# Side-chain replacements in a minibinder for CheD

CheD is a glutamine deamidase that modifies bacterial chemoreceptors. The target here comes from Cytophagales, and the sequence may cover just one domain. The binding site spans a helix, the loop after it and nearby strands, mixing hydrophobic and charged side chains.

Target: MRTHVLNIGEVKTDATPSIFTCFGLGSCIGLFVQDRATGISGGAHILLPEDVKANAKDGKCYNVKDALERLFMHFIRGGSTLDTLRAKFVGGANIITASGNVGEKNIRSVIDHLVAHRIFIAALDVGGSSSRTAHFHSCTSELRVRTAENNQYKIF

Starting 92-residue minibinder: QRPSSAVFYQASDKGIKKIQKKAIKFLKKNGWKIKEKKDGDEDDPDVIEKVTLKNKDGDVLKKKTYKNGLVVVVDENGKNEDLLEKLHKAVK

The two are predicted to dock like this:
Amino acid sequence: MRTHVLNIGEVKTDATPSIFTCFGLGSCIGLFVQDRATGISGGAHILLPEDVKANAKDGKCYNVKDALERLFMHFIRGGSTLDTLRAKFVGGANIITASGNVGEKNIRSVIDHLVAHRIFIAALDVGGSSSRTAHFHSCTSELRVRTAENNQYKIF
Amino acid sequence: QRPSSAVFYQASDKGIKKIQKKAIKFLKKNGWKIKEKKDGDEDDPDVIEKVTLKNKDGDVLKKKTYKNGLVVVVDENGKNEDLLEKLHKAVK
């Protein structure tokens, strides 16, 4: 089974059984999208709620808009219609109580974009104050999440 | 088991009421009954209304309406993900 580690700003897809992994999700979001009809899945590690054009020079997708556009292109090219997509996502914690609510803004941005595209949100594990590690298993559609303080995975 | 949710919204207040009516009609047609309706949620100040629904098996769904017009249906038992996916498709 192939494993895809998603660093910040990375988007990966696979038409075969895969595991998509995001380490160290503080205020960042791990977004996982699946089309059960085609067997294609993918994931993104999102840093910011806002459009940050300066970051595009490295070919990465730091916000949900860019990540979804990249994911959609891969799904459509693989034979998907977008009306059968479903998503699970995780993250958006407030690790440091500095000014701003970056984690909360990320959560709302992801929800708003998924809803705007009529993508079913099958599960989410967001907010709080703990960093998370997430593994999305495309074969079972399971999102497995642990925090830094607890090595026991919760399944979504 | 984990909660799952279907997220519904419209750009304006008039659209949100239409989605809420469609969601409740769909759930009632599928055997869910409203058991409780509250203004607000003690655990989340952004929620302005919470509706608790149960089916004959004792499963629980909570429909939450947020200040920003989002409507979320939370599956308390994690057993009804397929139903929520159908609800999502039924609400336009």
């Amino acid at each position: 089974m192939r494993t895809h580690v998603l660093n910040i700003g990375e988007v990966k897809t696979d038409a075969t059984p895969s595991i998509f992994t995001c380490f160290g999700l503080g205020s960042c979001i791990g977004l996982f999208v699946q089309d059960r009809a085609t067997g294609i899945s993918g994931g993104a590690h999102i840093l910011l709620p806002e459009d940050v054009k300066a970051n595009a020079k490295d070919g990465k997708c730091y916000n949900v808009k860019d990540a979804l556009e990249r994911l959609f292109m891969h799904f459509i090219r693989g034979g998907s219609t977008l009306d059968t997509l479903r998503a699970k996502f995780v993250g958006g914690a407030n690790i440091i109580t500095a000014s701003g609510n970056v984690g909360e803004k990320n959560i709302r941005s992801v929800i708003d974009h998924l809803v705007a595209h009529r993508i079913f949100i099958a599960a989410l594990d967001v907010g709080g104050s703990s960093s998370r590690t997430a593994h999305f298993h495309s074969c079972t559609s399971e999102l497995r999440v642990r925090t830094a303080e607890n090595n026991q995975y919760k399944i979504f | 088991q984990r909660p799952s949710s279907a997220v519904f919204y419209q750009a304006s207040d008039k659209g949100i009421k239409k989605i809420q009516k469609k969601a409740i009609k769909f759930l009632k047609k599928n055997g869910w009954k409203i058991k409780e309706k509250k203004d607000g949620d003690e655990d989340d100040p952004d929620v302005i209304e919470k509706v608790t629904l149960k089916n004959k098996d004792g499963d629980v769904l909570k429909k939450k309406t947020y200040k920003n017009g989002l409507v979320v249906v939370v599956d308390e038992n994690g057993k009804n993900e397929d139903l929520l996916e159908k609800l999502h498709k039924a609400v336009k």

Every structure and effect on binding here is a computer prediction, not a measurement. Each round modifies the reference, the best design so far. Replaced residues belong to the binder, and their contact partners belong to the target.

## Round 1: Y9→R, L70→T, H88→F and K92→I

Y9, on the first strand, grazes V115, while L70, on the fifth, has no steady contact. H88, on the second helix, lies against R118, I119 and F120 and hydrogen-bonds to that loop's backbone. The terminal K92 brushes R118.

This variant is predicted to bind more favorably than the starting design and becomes the reference. R9 forms a salt bridge with D112 and packs against I111 and the like-charged R108. F88 keeps the loop packing without the hydrogen bonds, I92 rests on R118 and bonds to it through its own backbone, and T70 makes no steady contact.

Elsewhere, the binder's S5 and V7 engage A122 and I111, while its E81 loses R36 and F120. Better anchoring of the first strand may help, but the replacements cannot be credited separately.

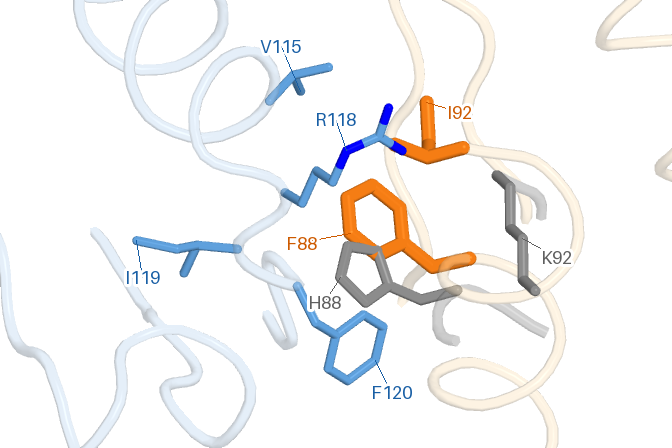
H88→F and K92→I beside target V115 and R118–F120, with old side chains gray, new ones orange and target residues blue. Dashes in these pictures mark polar contacts in a single prediction; the description keeps to bonds found in a majority of the models.

## Round 2: S5→F

S5, on the first strand, makes a backbone-to-backbone hydrogen bond with A122.

The variant looks like a better binder in the model and becomes the reference. F5 packs on A123 and L124, probably covering nonpolar surface that serine is too small to reach.

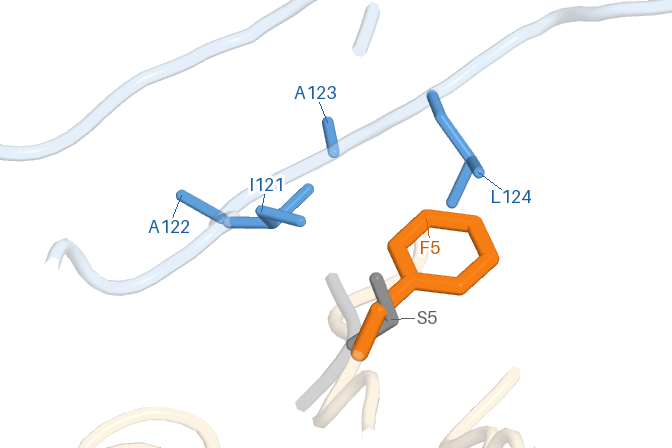
S5→F beside target I121, A122, A123 and L124.

## Round 3: V7→Q and R9→Y

V7 sits against I111 and I121, and R9 pairs with D112.

The pair is classed as strongly affinity-reducing in the prediction. No reliable binding pose emerges. Putting a polar amide against isoleucines and removing the salt bridge are both plausible causes.

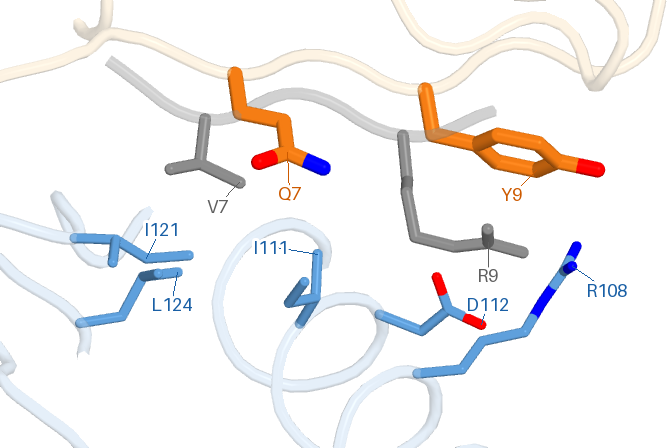
V7→Q and R9→Y near target R108, I111, D112, I121 and L124.

## Round 4: R2→M and R9→Y

R2, in the N-terminal loop, lies on I155 and F156, near the positive K88. R9 bridges to D112.

Predicted binding is far less favorable than the reference's, and the model cannot place the binder with confidence. Methionine would remove the like-charge pairing with K88, but any benefit may be swamped by losing R9.

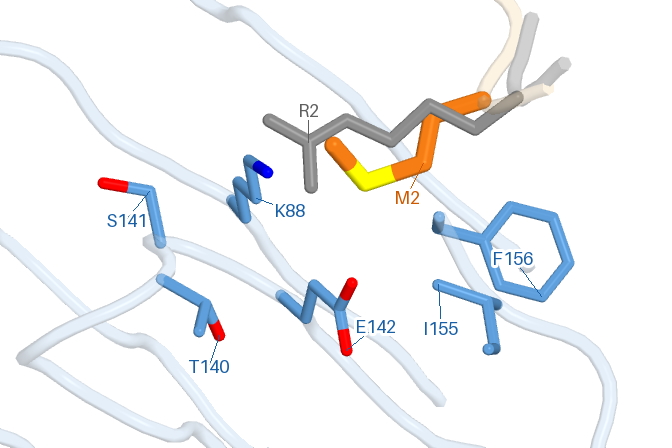
R2→M near target K88, E142, I155 and F156.

## Round 5: V7→Y

V7 fits its small, branched side chain against I111 and I121.

This looks like a much worse binder in the model. Y7 touches I121 and L124 but not I111. The binder's L84 and F88 gain packing, while its P3 loses F156, F5 loses A123 and R9 loses I111. The ring seems too bulky, unsettling its neighbors along the strand.

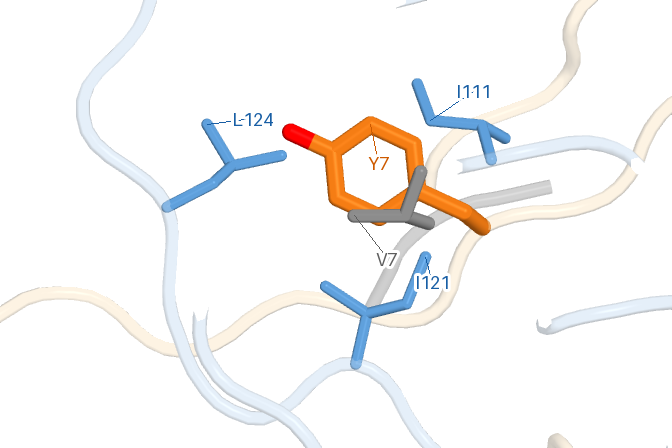
V7→Y beside target I111, I121 and L124.

## Round 6: R2→I, P3→A, E85→R and F88→Y

R2 and P3 both touch F156. On the second helix, E85 pairs with R86 and packs on F120, while F88 covers R118–F120.

The predicted effect is a large loss of affinity, with no dependable pose. Reversing the charge opposite R86 is a natural suspect, though any of the four could contribute.

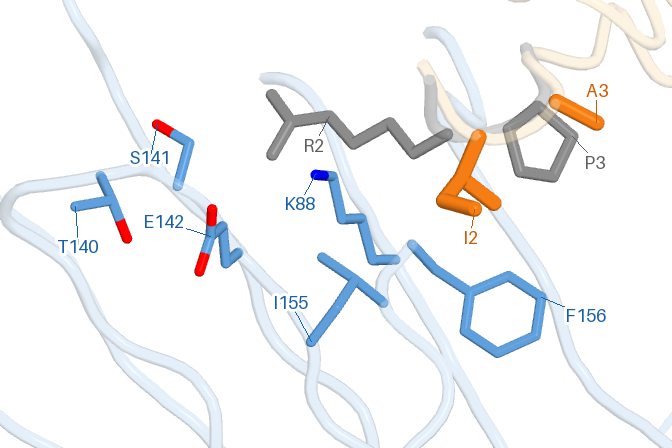
R2→I and P3→A near target K88, I155 and F156, with the variant overlaid on the reference pose.

## Round 7: R9→Q

R9 lies along R108 and I111 and forms its salt bridge with D112.

The variant is predicted to bind far less favorably than the reference. Q9 still packs on R108 and I111 and even hydrogen-bonds to D112. With so much preserved, the result suggests that a neutral hydrogen bond cannot stand in for arginine's charge pairing.

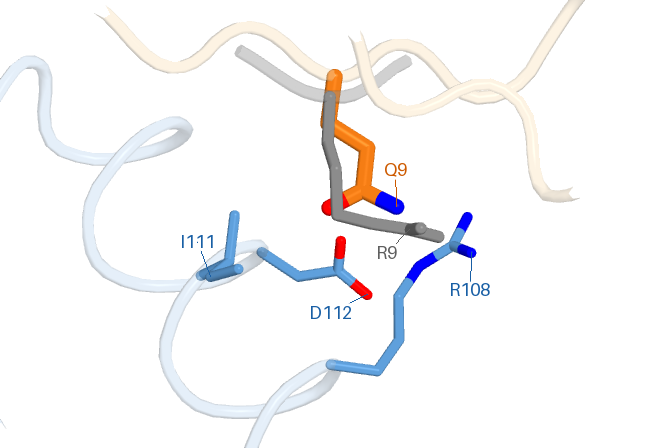
R9→Q beside target R108, I111 and D112.

## Round 8: P3→E and K89→L

P3 rests on F156. K89, on the second helix, hydrogen-bonds to the backbone of the target's D83.

The modelled variant looks much worse than the reference. E3 only skims A122, L89 only skims R118, and the binder's R2 leaves I155. Gains elsewhere, including a salt bridge from the binder's D82 to R86, apparently cannot offset the loosened edges of the interface.

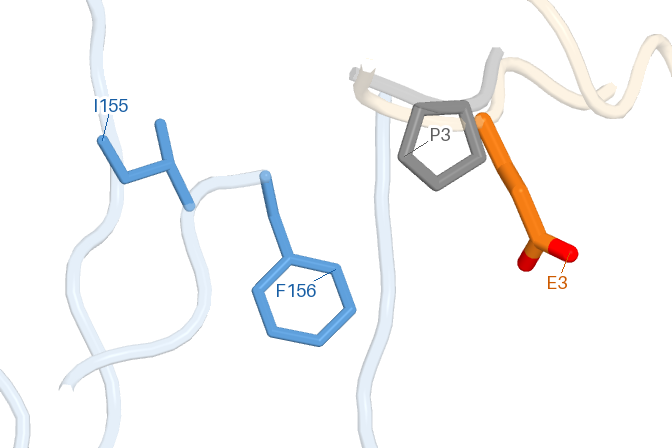
P3→E near target I155 and F156.

## Round 9: R9→L and E85→W

R9 and E85 form salt bridges with D112 and R86, respectively.

The prediction classes this pair as strongly affinity-reducing, and the binder's placement is uncertain. Neither hydrophobic side chain can supply the lost charge, which likely leaves those target residues poorly matched.

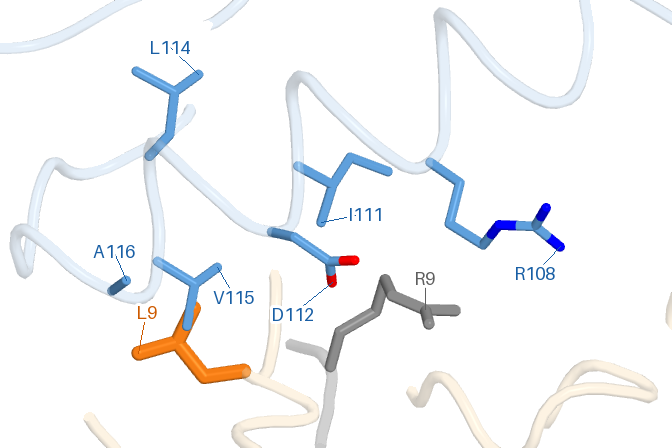
R9→L near target R108, I111, D112 and V115, with the variant overlaid on the reference pose.

## Round 10: D57→K and L84→Q

D57 sits in a loop with no steady target contact. L84, on the second helix, only grazes F120.

Computed binding is more favorable, so this variant becomes the reference. Q84 packs on F120, while K57 has no lasting partner. Glutamine may suit the edge of that ring, but the change in charge at position 57 could also matter.

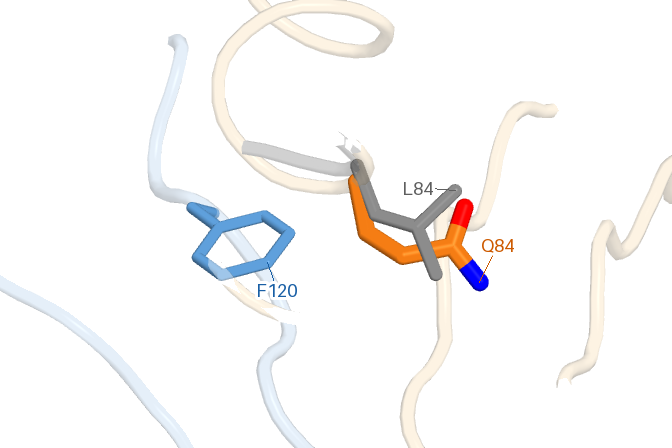
L84→Q beside target F120.

## Round 11: F5→S, R9→K, N68→Q and I92→L

F5 covers A122–L124, and R9 pairs with D112. In the loops, N68 brushes E104 and I92 holds R118.

This looks like a far worse binder in the model, which finds no convincing pose. Serine undoes round 2's replacement, a likely cost, so the result says little about the three conservative changes.

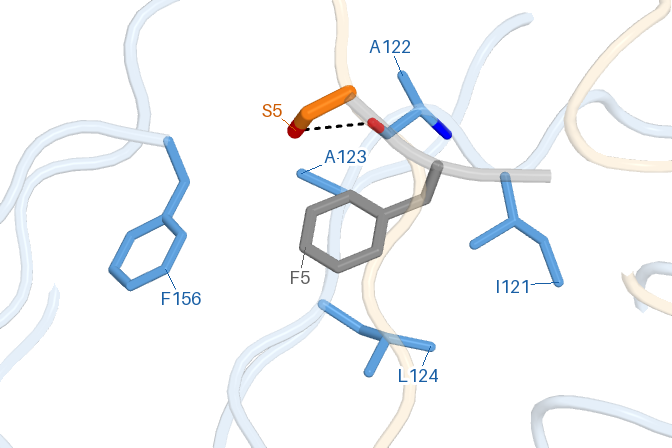
F5→S near target I121–L124 and F156.

## Round 12: V7→A, R9→K, E81→A and I92→L

V7 contacts I111 and I121, R9 pairs with D112, E81 pairs with R86, and I92 rests on R118.

The computed verdict is a steep drop in affinity, without a trustworthy pose. The alanines shrink a hydrophobic contact and remove a charge, and either might be responsible. Lysine's own effect at position 9 remains unresolved.

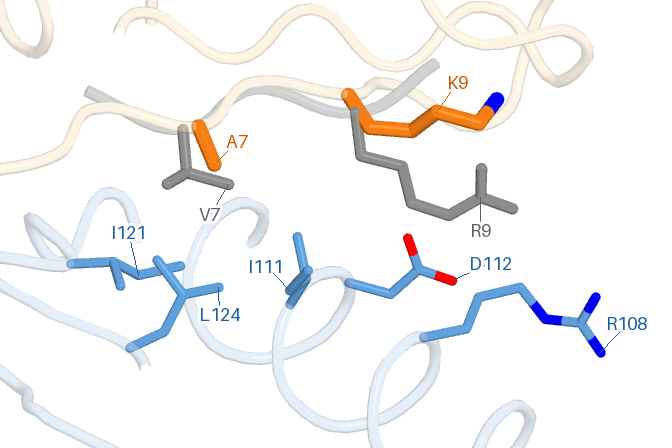
V7→A and R9→K near target I111, D112 and I121, with the variant overlaid on the reference pose.

## Round 13: R2→V and F5→S

R2 lies on I155 and F156, and F5 on A122–L124.

From the simulations, the variant is expected to bind far less favorably than the reference. V2 just reaches F156, and S5 makes only glancing contact with F120–A122. Both smaller side chains give up packing, which probably explains the loss.

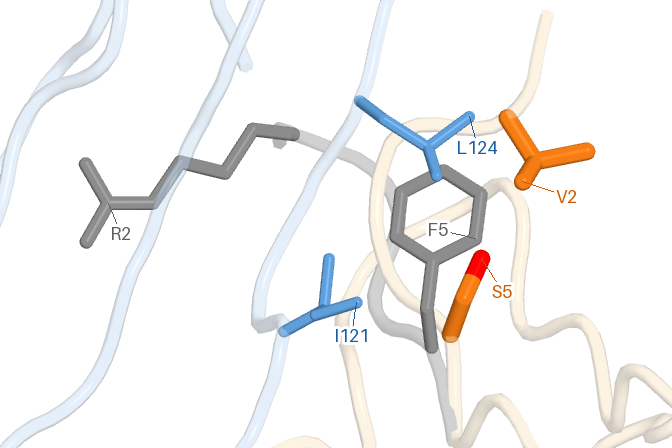
R2→V and F5→S with target I121 and L124, showing the old binder overlaid on the new pose.

## Round 14: G40→K

G40 lies in a loop with no steady target contact.

The modelled variant looks neither better nor worse, and the reference stays. K40 finds no partner either, consistent with a position away from the interface.

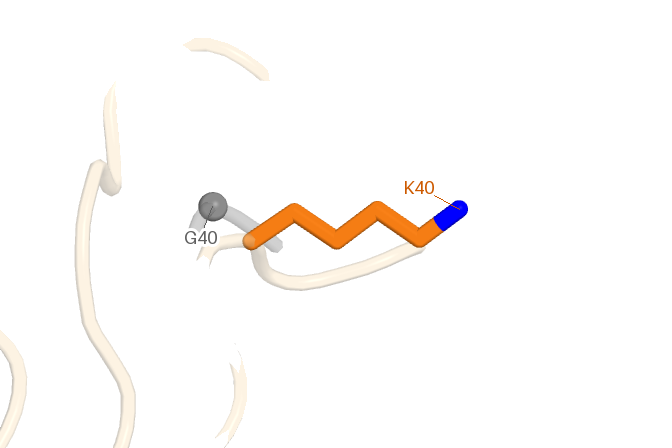
G40→K, with no target residue close enough to be drawn.

## Round 15: G40→K and N68→Q

G40 is clear of the target, and N68 lightly touches E104.

The pair is predicted to be roughly affinity-neutral and is not kept. K40 remains unpartnered, while the longer Q68 packs on R108, a contact that seems to add little.

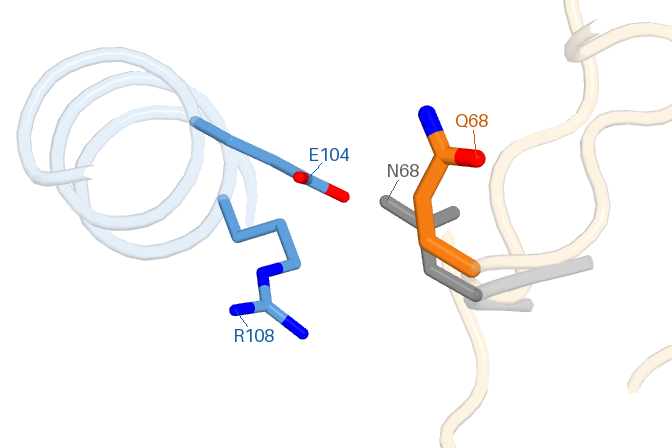
N68→Q beside target E104 and R108.

## The resulting design

The best design comes from round 10 and carries S5→F, Y9→R, D57→K, L70→T, L84→Q, H88→F and K92→I. It is predicted to bind far better than the starting design, with a confidently modelled interface.

Final sequence: QRPSFAVFRQASDKGIKKIQKKAIKFLKKNGWKIKEKKDGDEDDPDVIEKVTLKNKKGDVLKKKTYKNGTVVVVDENGKNEDLQEKLFKAVI

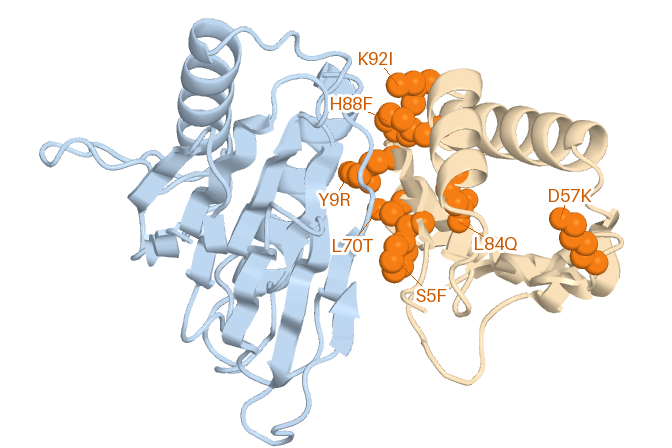
The final complex, with the target pale blue, the binder pale orange and side chains that differ from the start as orange spheres.

## What CheD wants from a binder

The clearest evidence concerns the binder's first strand. The predictions favor phenylalanine at position 5 over A122–L124, a compact hydrophobe such as valine at 7 against I111 and I121, and arginine at 9 opposite D112.

Other preferences are less certain because those positions changed only in groups. The favored design has R2 and P3 on F156, acidic E81 and E85 facing R86, and K89 reaching the backbone of D83. Its Q84, F88 and I92 pack along the target's R118–F120 loop.

The predictions argue against a bulky ring at 7, a neutral residue at 9 and shrinking position 5 to serine. More tentatively, they discourage removing the acids opposite R86 or stripping the contacts at the interface's edges.